CheW is a coupling protein in bacterial chemotaxis, and the version targeted here came from Bacillales. The binding site lay mostly on its strands and loops.

Target sequence: MAEETADDYLKVIVFQLKEEEYAMEVDYIQSIERMQSVTRIPGVESYIIGVMNLRGIITPVIDLRKRFNIERFEYDEATRILVLNKDDNEIGFIVDGANDVMDIPVSEIEPTPEVVGGVAEEYLRGVVKLEDRLFTLLHLDKILNKSEEKKTGA

Starting binder: PSEEEIEEIKEMIEKLEEAKKKAKQGELTEEEREYAIEKFIGNVLKILGIDFENVYELSEEEFAQFLFSLIYVLEQMLENQ

The two are predicted to dock like this:
């Protein structure tokens, strides 16, 4: 008896940082919110914007453009906060837009080149080229940890 | 921050972690929760500059998330020195 060989699929949300497309598993997404007031916390990394009061719950907020050292972080009408639930903990990610959900065959996920869009390889799970689009799949655990992204010779 | 402020932040994190662990395990009593709010969470909020008045109204799950958020920010403050 031959079992059907089926590709494993990963359902992702596609979002933008500047001109590039990124993706993460949609299973992590609790909600997608419009930009709102954030209470700034002094003494943290610049990419930790602070905390927001999301429907009565204090939630940390990270600006992914700042996290990846991507310039041009003005917010506009397309700006969204992706509220993630990871290990029963909620954290918000500010992104430039988020409007696509796709199924990705796991077999189509290719290893990351040395550098993709200025983002260090350690934050990447791989790259996917599907149709005429190229997007970068992120490694959520690595993004949440503080890392030493200081340039040599700083 | 001063060495005294760093040690104070570490102590805050330890107390918040203990409370969060008990809350996630369903082992945090109402008395322990009220004690934490009155004795150290209020000071944490003041140090962080967070104006949040609904702490007593949070469900057990919401309280655990609230503690996570405070711990996360405090840890980032320690790492950013």
């Amino acid at each position: 008896m031959a079992e059907e060989t089926a590709d494993d699929y990963l359902k992702v949300i596609v979002f933008q940082l500047k001109e590039e497309e990124y993706a993460m598993e949609v299973d992590y997404i609790q909600s997608i919110e419009r930009m709102q007031s954030v209470t700034r916390i002094p003494g943290v990394e610049s990419y930790i914007i602070g905390v927001m009061n999301l429907r009565g719950i204090i939630t940390p907020v990270i600006d992914l453009r700042k996290r990846f050292n991507i310039e041009r972080f003005e917010y506009d009408e397309a700006t969204r906060i992706l509220v993630l639930n990871k290990d029963d903990n909620e954290i918000g990610f500010i992104v430039d837009g988020a409007n696509d959900v796709m199924d990705i065959p796991v077999s189509e996920i290719e290893p990351t080149p040395e550098v993709v869009g200025g983002v260090a390889e350690e934050y990447l799970r791989g790259v996917v080229k599907l149709e005429d689009r190229l997007f970068t799949l992120l490694h959520l655990d690595k993004i949440l940890n503080k890392s030493e992204e200081k340039k040599t010779g700083a | 921050p001063s060495e005294e402020e760093i040690e104070e932040i570490k102590e805050m994190i330890e107390k918040l972690e203990e409370a969060k662990k008990k809350a996630k395990q369903g082992e945090l009593t109402e008395e322990e929760r009220e004690y934490a709010i009155e004795k150290f969470i209020g000071n944490v909020l003041k140090i962080l500059g967070i104006d949040f008045e609904n702490v007593y109204e949070l469900s057990e799950e919401e309280f655990a998330q609230f503690l996570f958020s405070l711990i996360y920010v405090l840890e980032q403050m320690l790492e950013n020195q």

The site combined a hydrophobic surface, including CheW's Ile41, Val44, Ile48, Val51, Ile57, Ile58, Pro60 and Ile91, with a polar edge formed by Asp87, Asp88, Asn89 and Glu90. The helical minibinder met it chiefly through helix 3, the end of helix 2 and the loop between them. All structures and binding effects were computational predictions, not experimental measurements. Each round altered the parent sequence, meaning the best binder so far, and was compared with it.

## Round 1: p.Phe68Ile and p.Tyr72His

In binder helix 3, Phe68 lay against target Pro60, Asn89 and Ile91, and Tyr72 against target Ile48, Pro60 and Ile91. Together, the substitutions were predicted to weaken binding greatly and were discarded. The variant could not be placed reliably on CheW. Shrinking both rings probably removed too much hydrophobic packing, though their separate effects were unresolved.

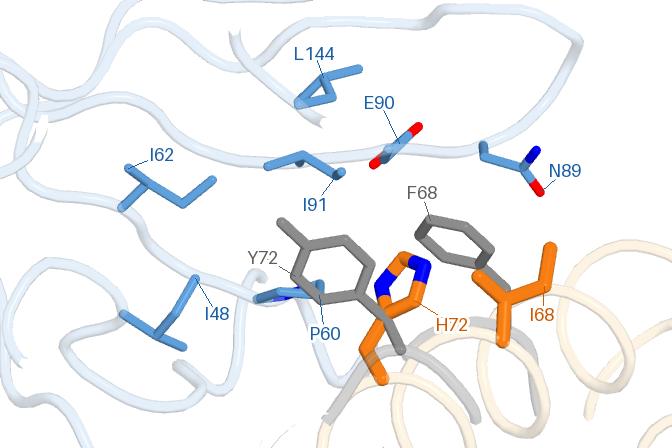
Binder p.Phe68Ile and p.Tyr72His, laid onto the parent pose near target Pro60 and Ile91, with old side chains gray, new ones orange and target residues blue. Only one of the repeated predictions is pictured each time, with dashes for its possible hydrogen bonds; the description keeps to bonds found in a majority of the models.

## Round 2: p.Lys20Arg and p.Phe66Val

Binder Lys20, in helix 1, had no consistent partner, while Phe66, in helix 3, rested on target Ile58. Predicted affinity rose, and both substitutions entered the parent sequence. Arg20 hydrogen-bonded to target Asn89, and Val66 only grazed target Ile57 and Ile58. Arginine's longer reach may have helped, as may relief of crowding by valine, but neither was tested alone.

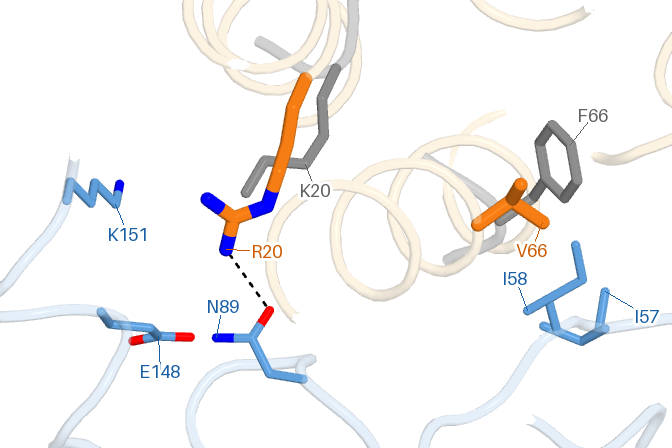
Binder p.Lys20Arg and p.Phe66Val with target Ile57, Ile58 and Asn89.

## Round 3: p.Gly49Leu

Gly49, in the binder loop after helix 2, just brushed target Thr39. Leucine was predicted to be harmful, so glycine stayed. The contact remained equally faint and did not explain the result. The loop may have needed a backbone shape that glycine adopts more easily.

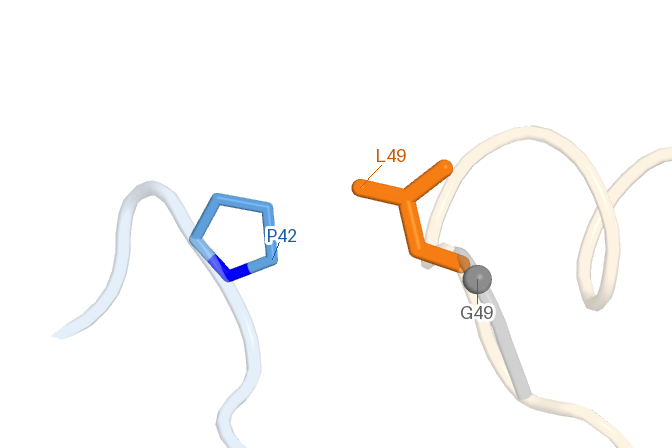
Binder p.Gly49Leu near target Pro42.

## Round 4: p.Glu61Arg

Binder Glu61, early in helix 3, made no lasting contact with CheW. Arginine was predicted to strengthen binding and was carried forward. It lightly touched target Asp88, and binder Asn80 gained a hydrogen bond to the backbone of target Val44. Reversing the charge near an aspartate plausibly turned repulsion into attraction.

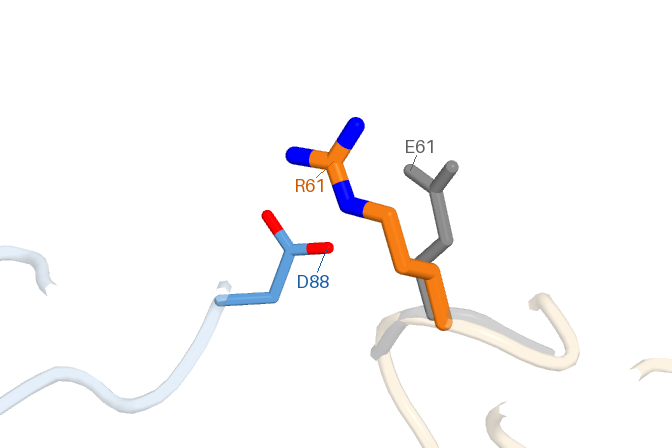
Binder p.Glu61Arg with target Asp88.

## Round 5: p.Tyr72His

This substitution was now made alone, at a binder tyrosine that covered target Pro60 and Ile91. Predicted affinity fell sharply, and tyrosine was retained. His72 lay against target Ile48 instead, and binder Asn80 lost its bond to the target Val44 backbone. The smaller, more polar ring was probably a poor cover for this hydrophobic patch.

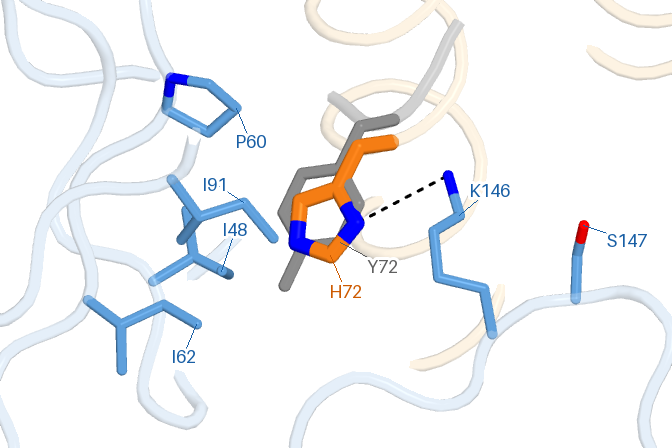
Binder p.Tyr72His with target Ile48, Pro60 and Ile91.

## Round 6: p.Glu79Asn

Near the end of binder helix 3, Glu79 had no regular target partner. The substitution was predicted to be neutral and was not adopted. Asparagine found no partner either, suggesting that this charge mattered little to the interface.

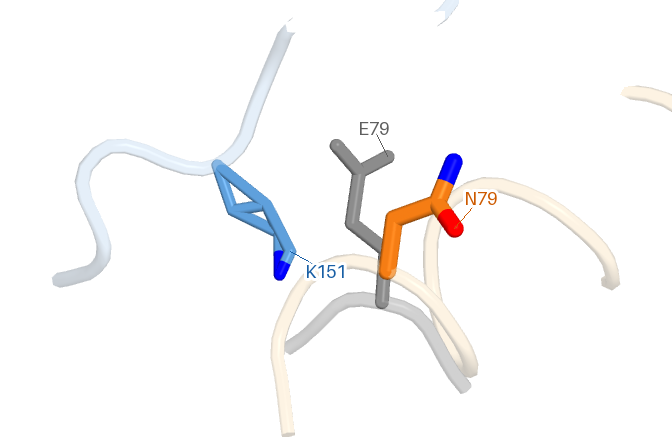
Binder p.Glu79Asn near target Lys151.

## Round 7: p.Glu62Tyr

Binder Glu62, in helix 3, leaned on target Ile57. Tyrosine was predicted to be strongly deleterious and was rejected. It still met Ile57, and binder Val66 gained packing with target Ile58, but binder Asn80 lost its bond to the target Val44 backbone. These shifts hardly explained so large an effect; the ring's bulk or the missing charge may have contributed.

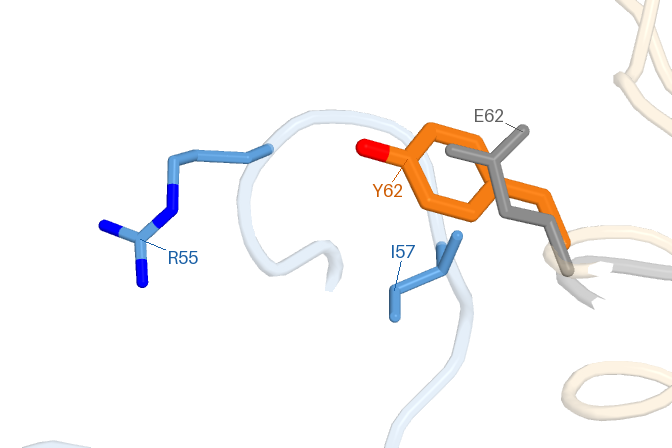
Binder p.Glu62Tyr with target Arg55 and Ile57.

## Round 8: p.Ser69Tyr

Midway along binder helix 3, Ser69 hydrogen-bonded to the backbone of target Ile58 and nestled against Ile58 and Pro60. The substitution was predicted to weaken binding severely, so serine remained. No dependable binding arrangement emerged. Tyrosine also has a hydroxyl, but its large ring probably could not fit where the helix ran so close to the target backbone.

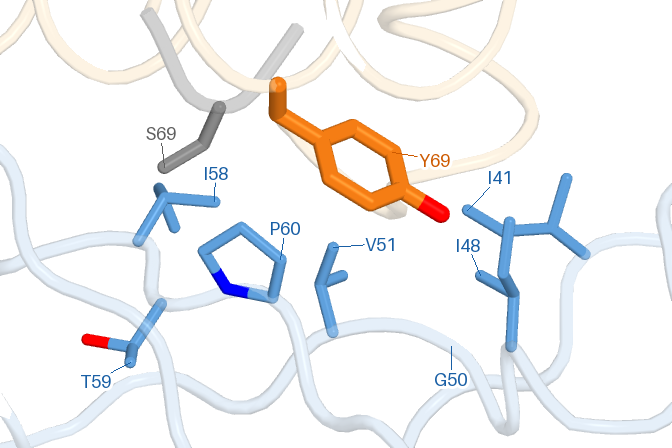
Binder p.Ser69Tyr with target Val51, Ile58, Thr59 and Pro60.

## Round 9: p.Gln65Phe

Binder Gln65, in helix 3, touched target Ile57 and Glu90 and hydrogen-bonded to the Glu90 backbone. Predicted affinity fell with phenylalanine, leaving the parent sequence unchanged. The ring lay against target Asn85 and Asp88 instead, while binder Val66 gained packing with target Ile57. Giving up a hydrogen bond to put a nonpolar ring among polar groups was probably a poor exchange.

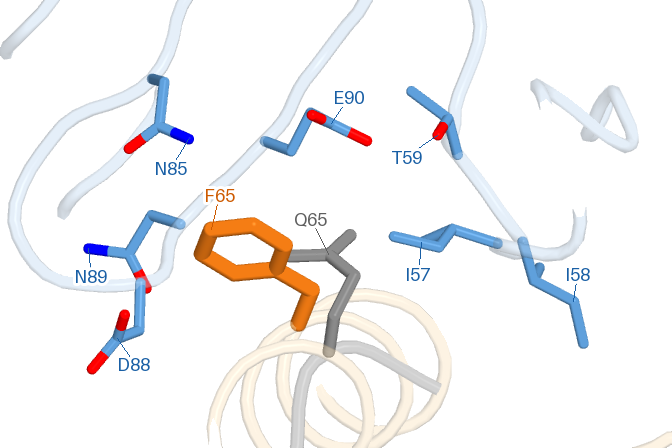
Binder p.Gln65Phe with target Ile57, Asn85, Asp88 and Glu90.

## Round 10: p.Glu75Arg

Binder Glu75, in helix 3, made glancing contact with target Glu148. Arginine was predicted to be harmless but brought no clear gain, and it was set aside. It found no stable partner, and binder Lys24 lost a hydrogen bond to the target Asp87 backbone. A nearby opposite charge was apparently not enough, perhaps because this edge was mobile and exposed.

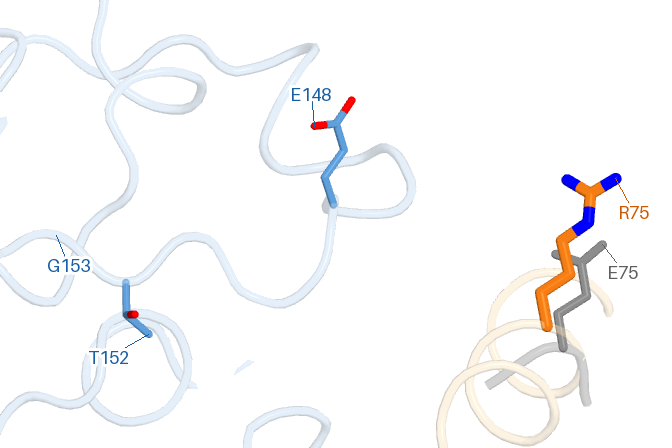
Binder p.Glu75Arg near target Glu148, Thr152 and Gly153.

## Round 11: p.Leu48Gly

At the end of binder helix 2, Leu48 sat against target Ile41. Glycine was predicted to be very harmful and was not kept. The modelled placement on CheW became uncertain. Removing the side chain probably left a hydrophobic gap, and glycine may also have loosened the helix.

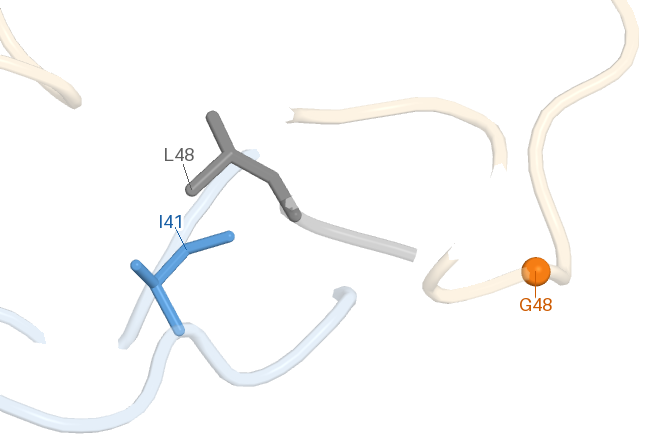
Binder p.Leu48Gly, laid onto the parent pose beside target Ile41.

## Round 12: p.Gln65Lys

Binder Gln65 still lay against target Ile57 and Glu90, bonding to the latter's backbone. Lysine was predicted to be beneficial and joined the parent sequence. It contacted target Ile57, Asp88 and Glu90 and formed a salt bridge with Glu90. Binder Val66, Phe68 and Tyr72 also gained packing with target Ile57, Leu144 and Ile143, respectively. Lysine likely suited this boundary better than glutamine or phenylalanine because its hydrocarbon stem could cover isoleucine while its charged tip reached the acid.

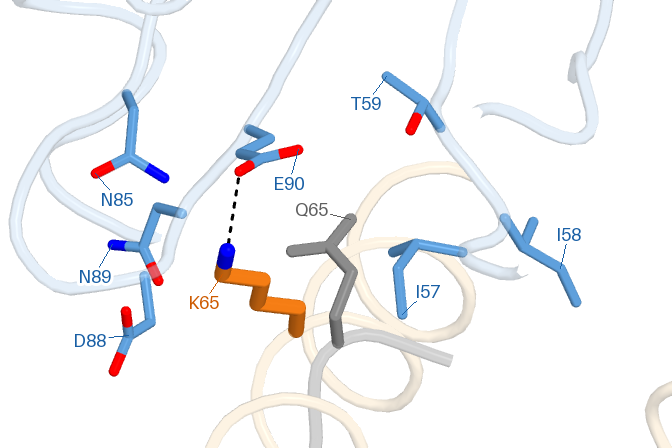
Binder p.Gln65Lys with target Ile57, Asp88 and Glu90.

## Round 13: p.Met77Leu

Binder Met77, late in helix 3, rested on target Val44. Predicted affinity barely moved with leucine, and methionine stayed. Leu77 kept that contact and added target Gly43, suggesting that either medium-sized hydrophobic side chain could serve.

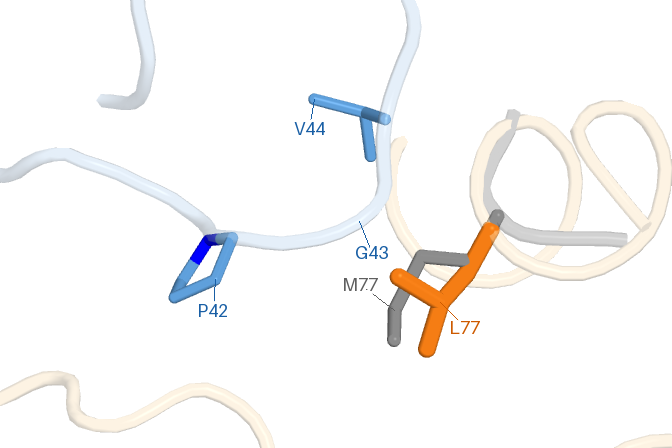
Binder p.Met77Leu with target Pro42, Gly43 and Val44.

## Round 14: p.Ile50Arg and p.Asn80Asp

Ile50, in the binder loop, fitted against target Ile41 and Val51. Asn80, closing helix 3, lay along target Gly43, Val44 and Glu45 and hydrogen-bonded to the Gly43 backbone. The pair was predicted to be highly deleterious and was dropped. No trustworthy pose was found. Arginine may have forced charge into a hydrophobic patch, while aspartate lacked asparagine's hydrogen-bond donor and may have repelled target Glu45. Either could have been responsible.

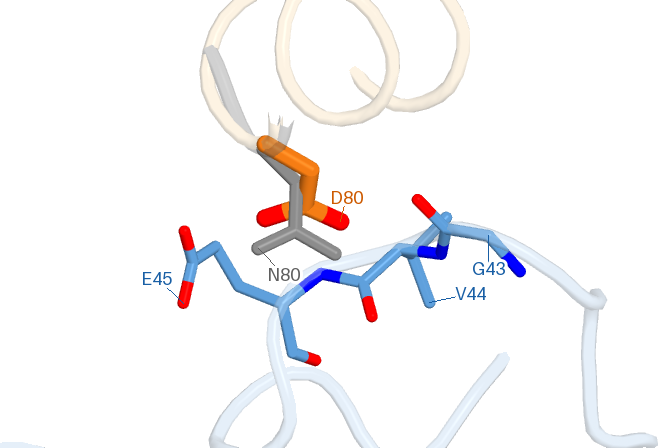
Binder p.Asn80Asp with target Gly43, Val44 and Glu45.

## Round 15: p.Arg61Pro

By now, binder Arg61 lay against target Asp88 and formed a salt bridge with it. Proline was predicted to weaken binding, so arginine was preserved. Pro61 had no consistent partner, and binder Tyr72 and Glu75 lost contact with target Ile143 and Ser147, respectively. As in round 4, positive charge seemed useful here, although proline may also have disturbed the helix.

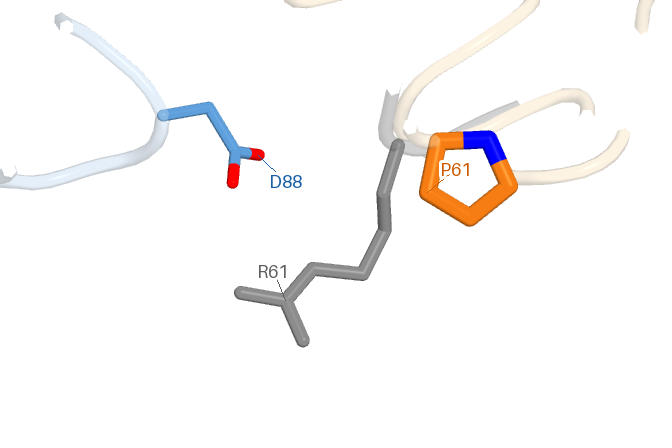
Binder p.Arg61Pro with target Asp88.

## Round 16: p.Tyr72Phe

Binder Tyr72 now covered target Pro60, Ile62, Ile91 and Ile143. Removing its hydroxyl was predicted to be neutral, and the parent sequence stood. Phenylalanine kept these contacts except Ile62. Taken with the histidine result, this suggested that the large hydrophobic ring mattered more than the hydroxyl.

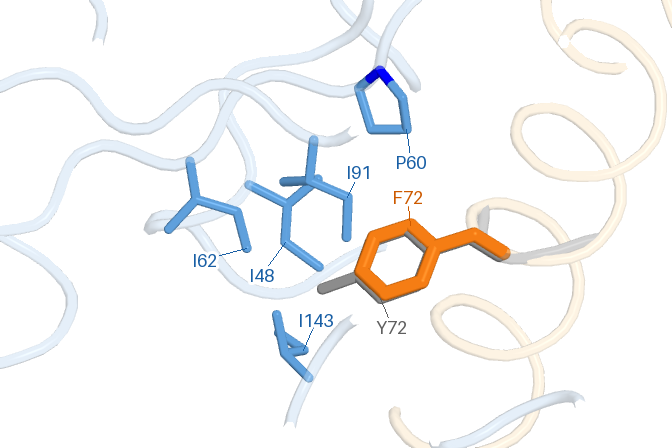
Binder p.Tyr72Phe with target Pro60, Ile62, Ile91 and Ile143.

## Round 17: p.Phe52Glu and p.Val66Phe

Phe52, in the binder loop, lay over target Gly56 and Ile58, while Val66, in helix 3, touched target Ile57. Predicted affinity dropped steeply, and neither substitution was kept. Glu52 only skimmed target Asn53, Gly56 and Ile58, and Phe66 met target Ile58. Replacing a ring with an acid on a nonpolar surface was a plausible cause, but the restored Phe66 could have shared the blame.

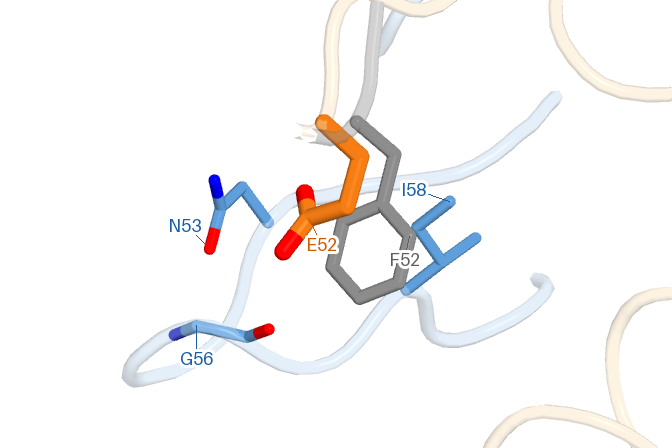
Binder p.Phe52Glu with target Asn53, Gly56 and Ile58.

## Round 18: p.Ile50Lys

Ile50, the binder loop residue seated on target Ile41 and Val51, was now changed alone. Lysine was predicted to weaken binding greatly and was rejected. It moved to target Thr39, and binder Phe52 lost contact with target Gly56. New packing of binder Leu48 with target Val51, and a hydrogen bond from binder Asn54 to the target Gly56 backbone, did not compensate. The patch apparently disfavored a charged side chain, consistent with round 14.

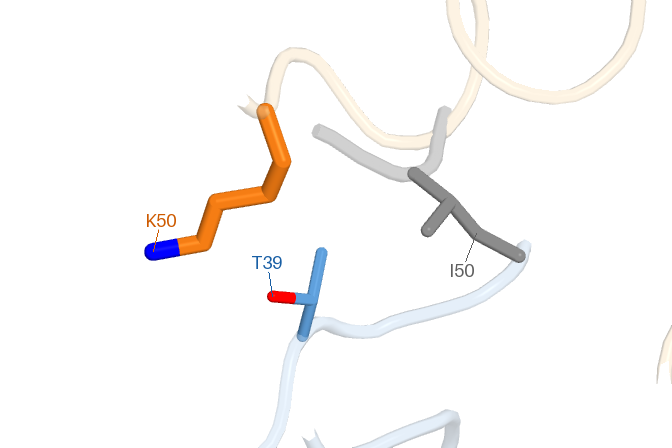
Binder p.Ile50Lys near target Thr39, with the old binder laid onto the new pose.

## What the predictions favored

The best design came from round 12 and carried p.Lys20Arg, p.Glu61Arg, p.Gln65Lys and p.Phe66Val. Its interface was modelled with confidence, and it was predicted to bind far better than the starting binder.

Final binder: PSEEEIEEIKEMIEKLEEARKKAKQGELTEEEREYAIEKFIGNVLKILGIDFENVYELSEREFAKVLFSLIYVLEQMLENQ

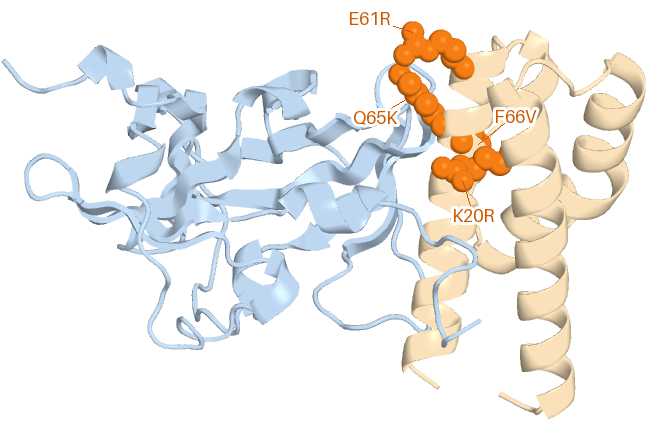
The final complex, with CheW pale blue, the binder pale orange and side chains differing from the start shown as orange spheres.

The predictions favored hydrophobic cover at the center: binder Leu48 and Ile50 over target Ile41, and tyrosine or phenylalanine at binder position 72 over target Pro60 and Ile91. Small Ser69 suited the close approach to the target Ile58 backbone. Binder Phe52, Phe68 and Asn80 also carried contacts, though they were changed only in pairs.

At the polar edge, the predictions favored long, positive side chains, with binder Arg61 facing target Asp88 and Lys65 facing target Glu90. Arg20 and Val66 were supported only as a pair. Binder positions 75, 77 and 79 tolerated the replacements tried.

The substitutions to avoid, by these predictions, were those that put charge at binder position 50, stripped the side chain from 48, placed histidine at 72 or proline at 61, or introduced bulky leucine at 49 or an aromatic ring at 62, 65 or 69.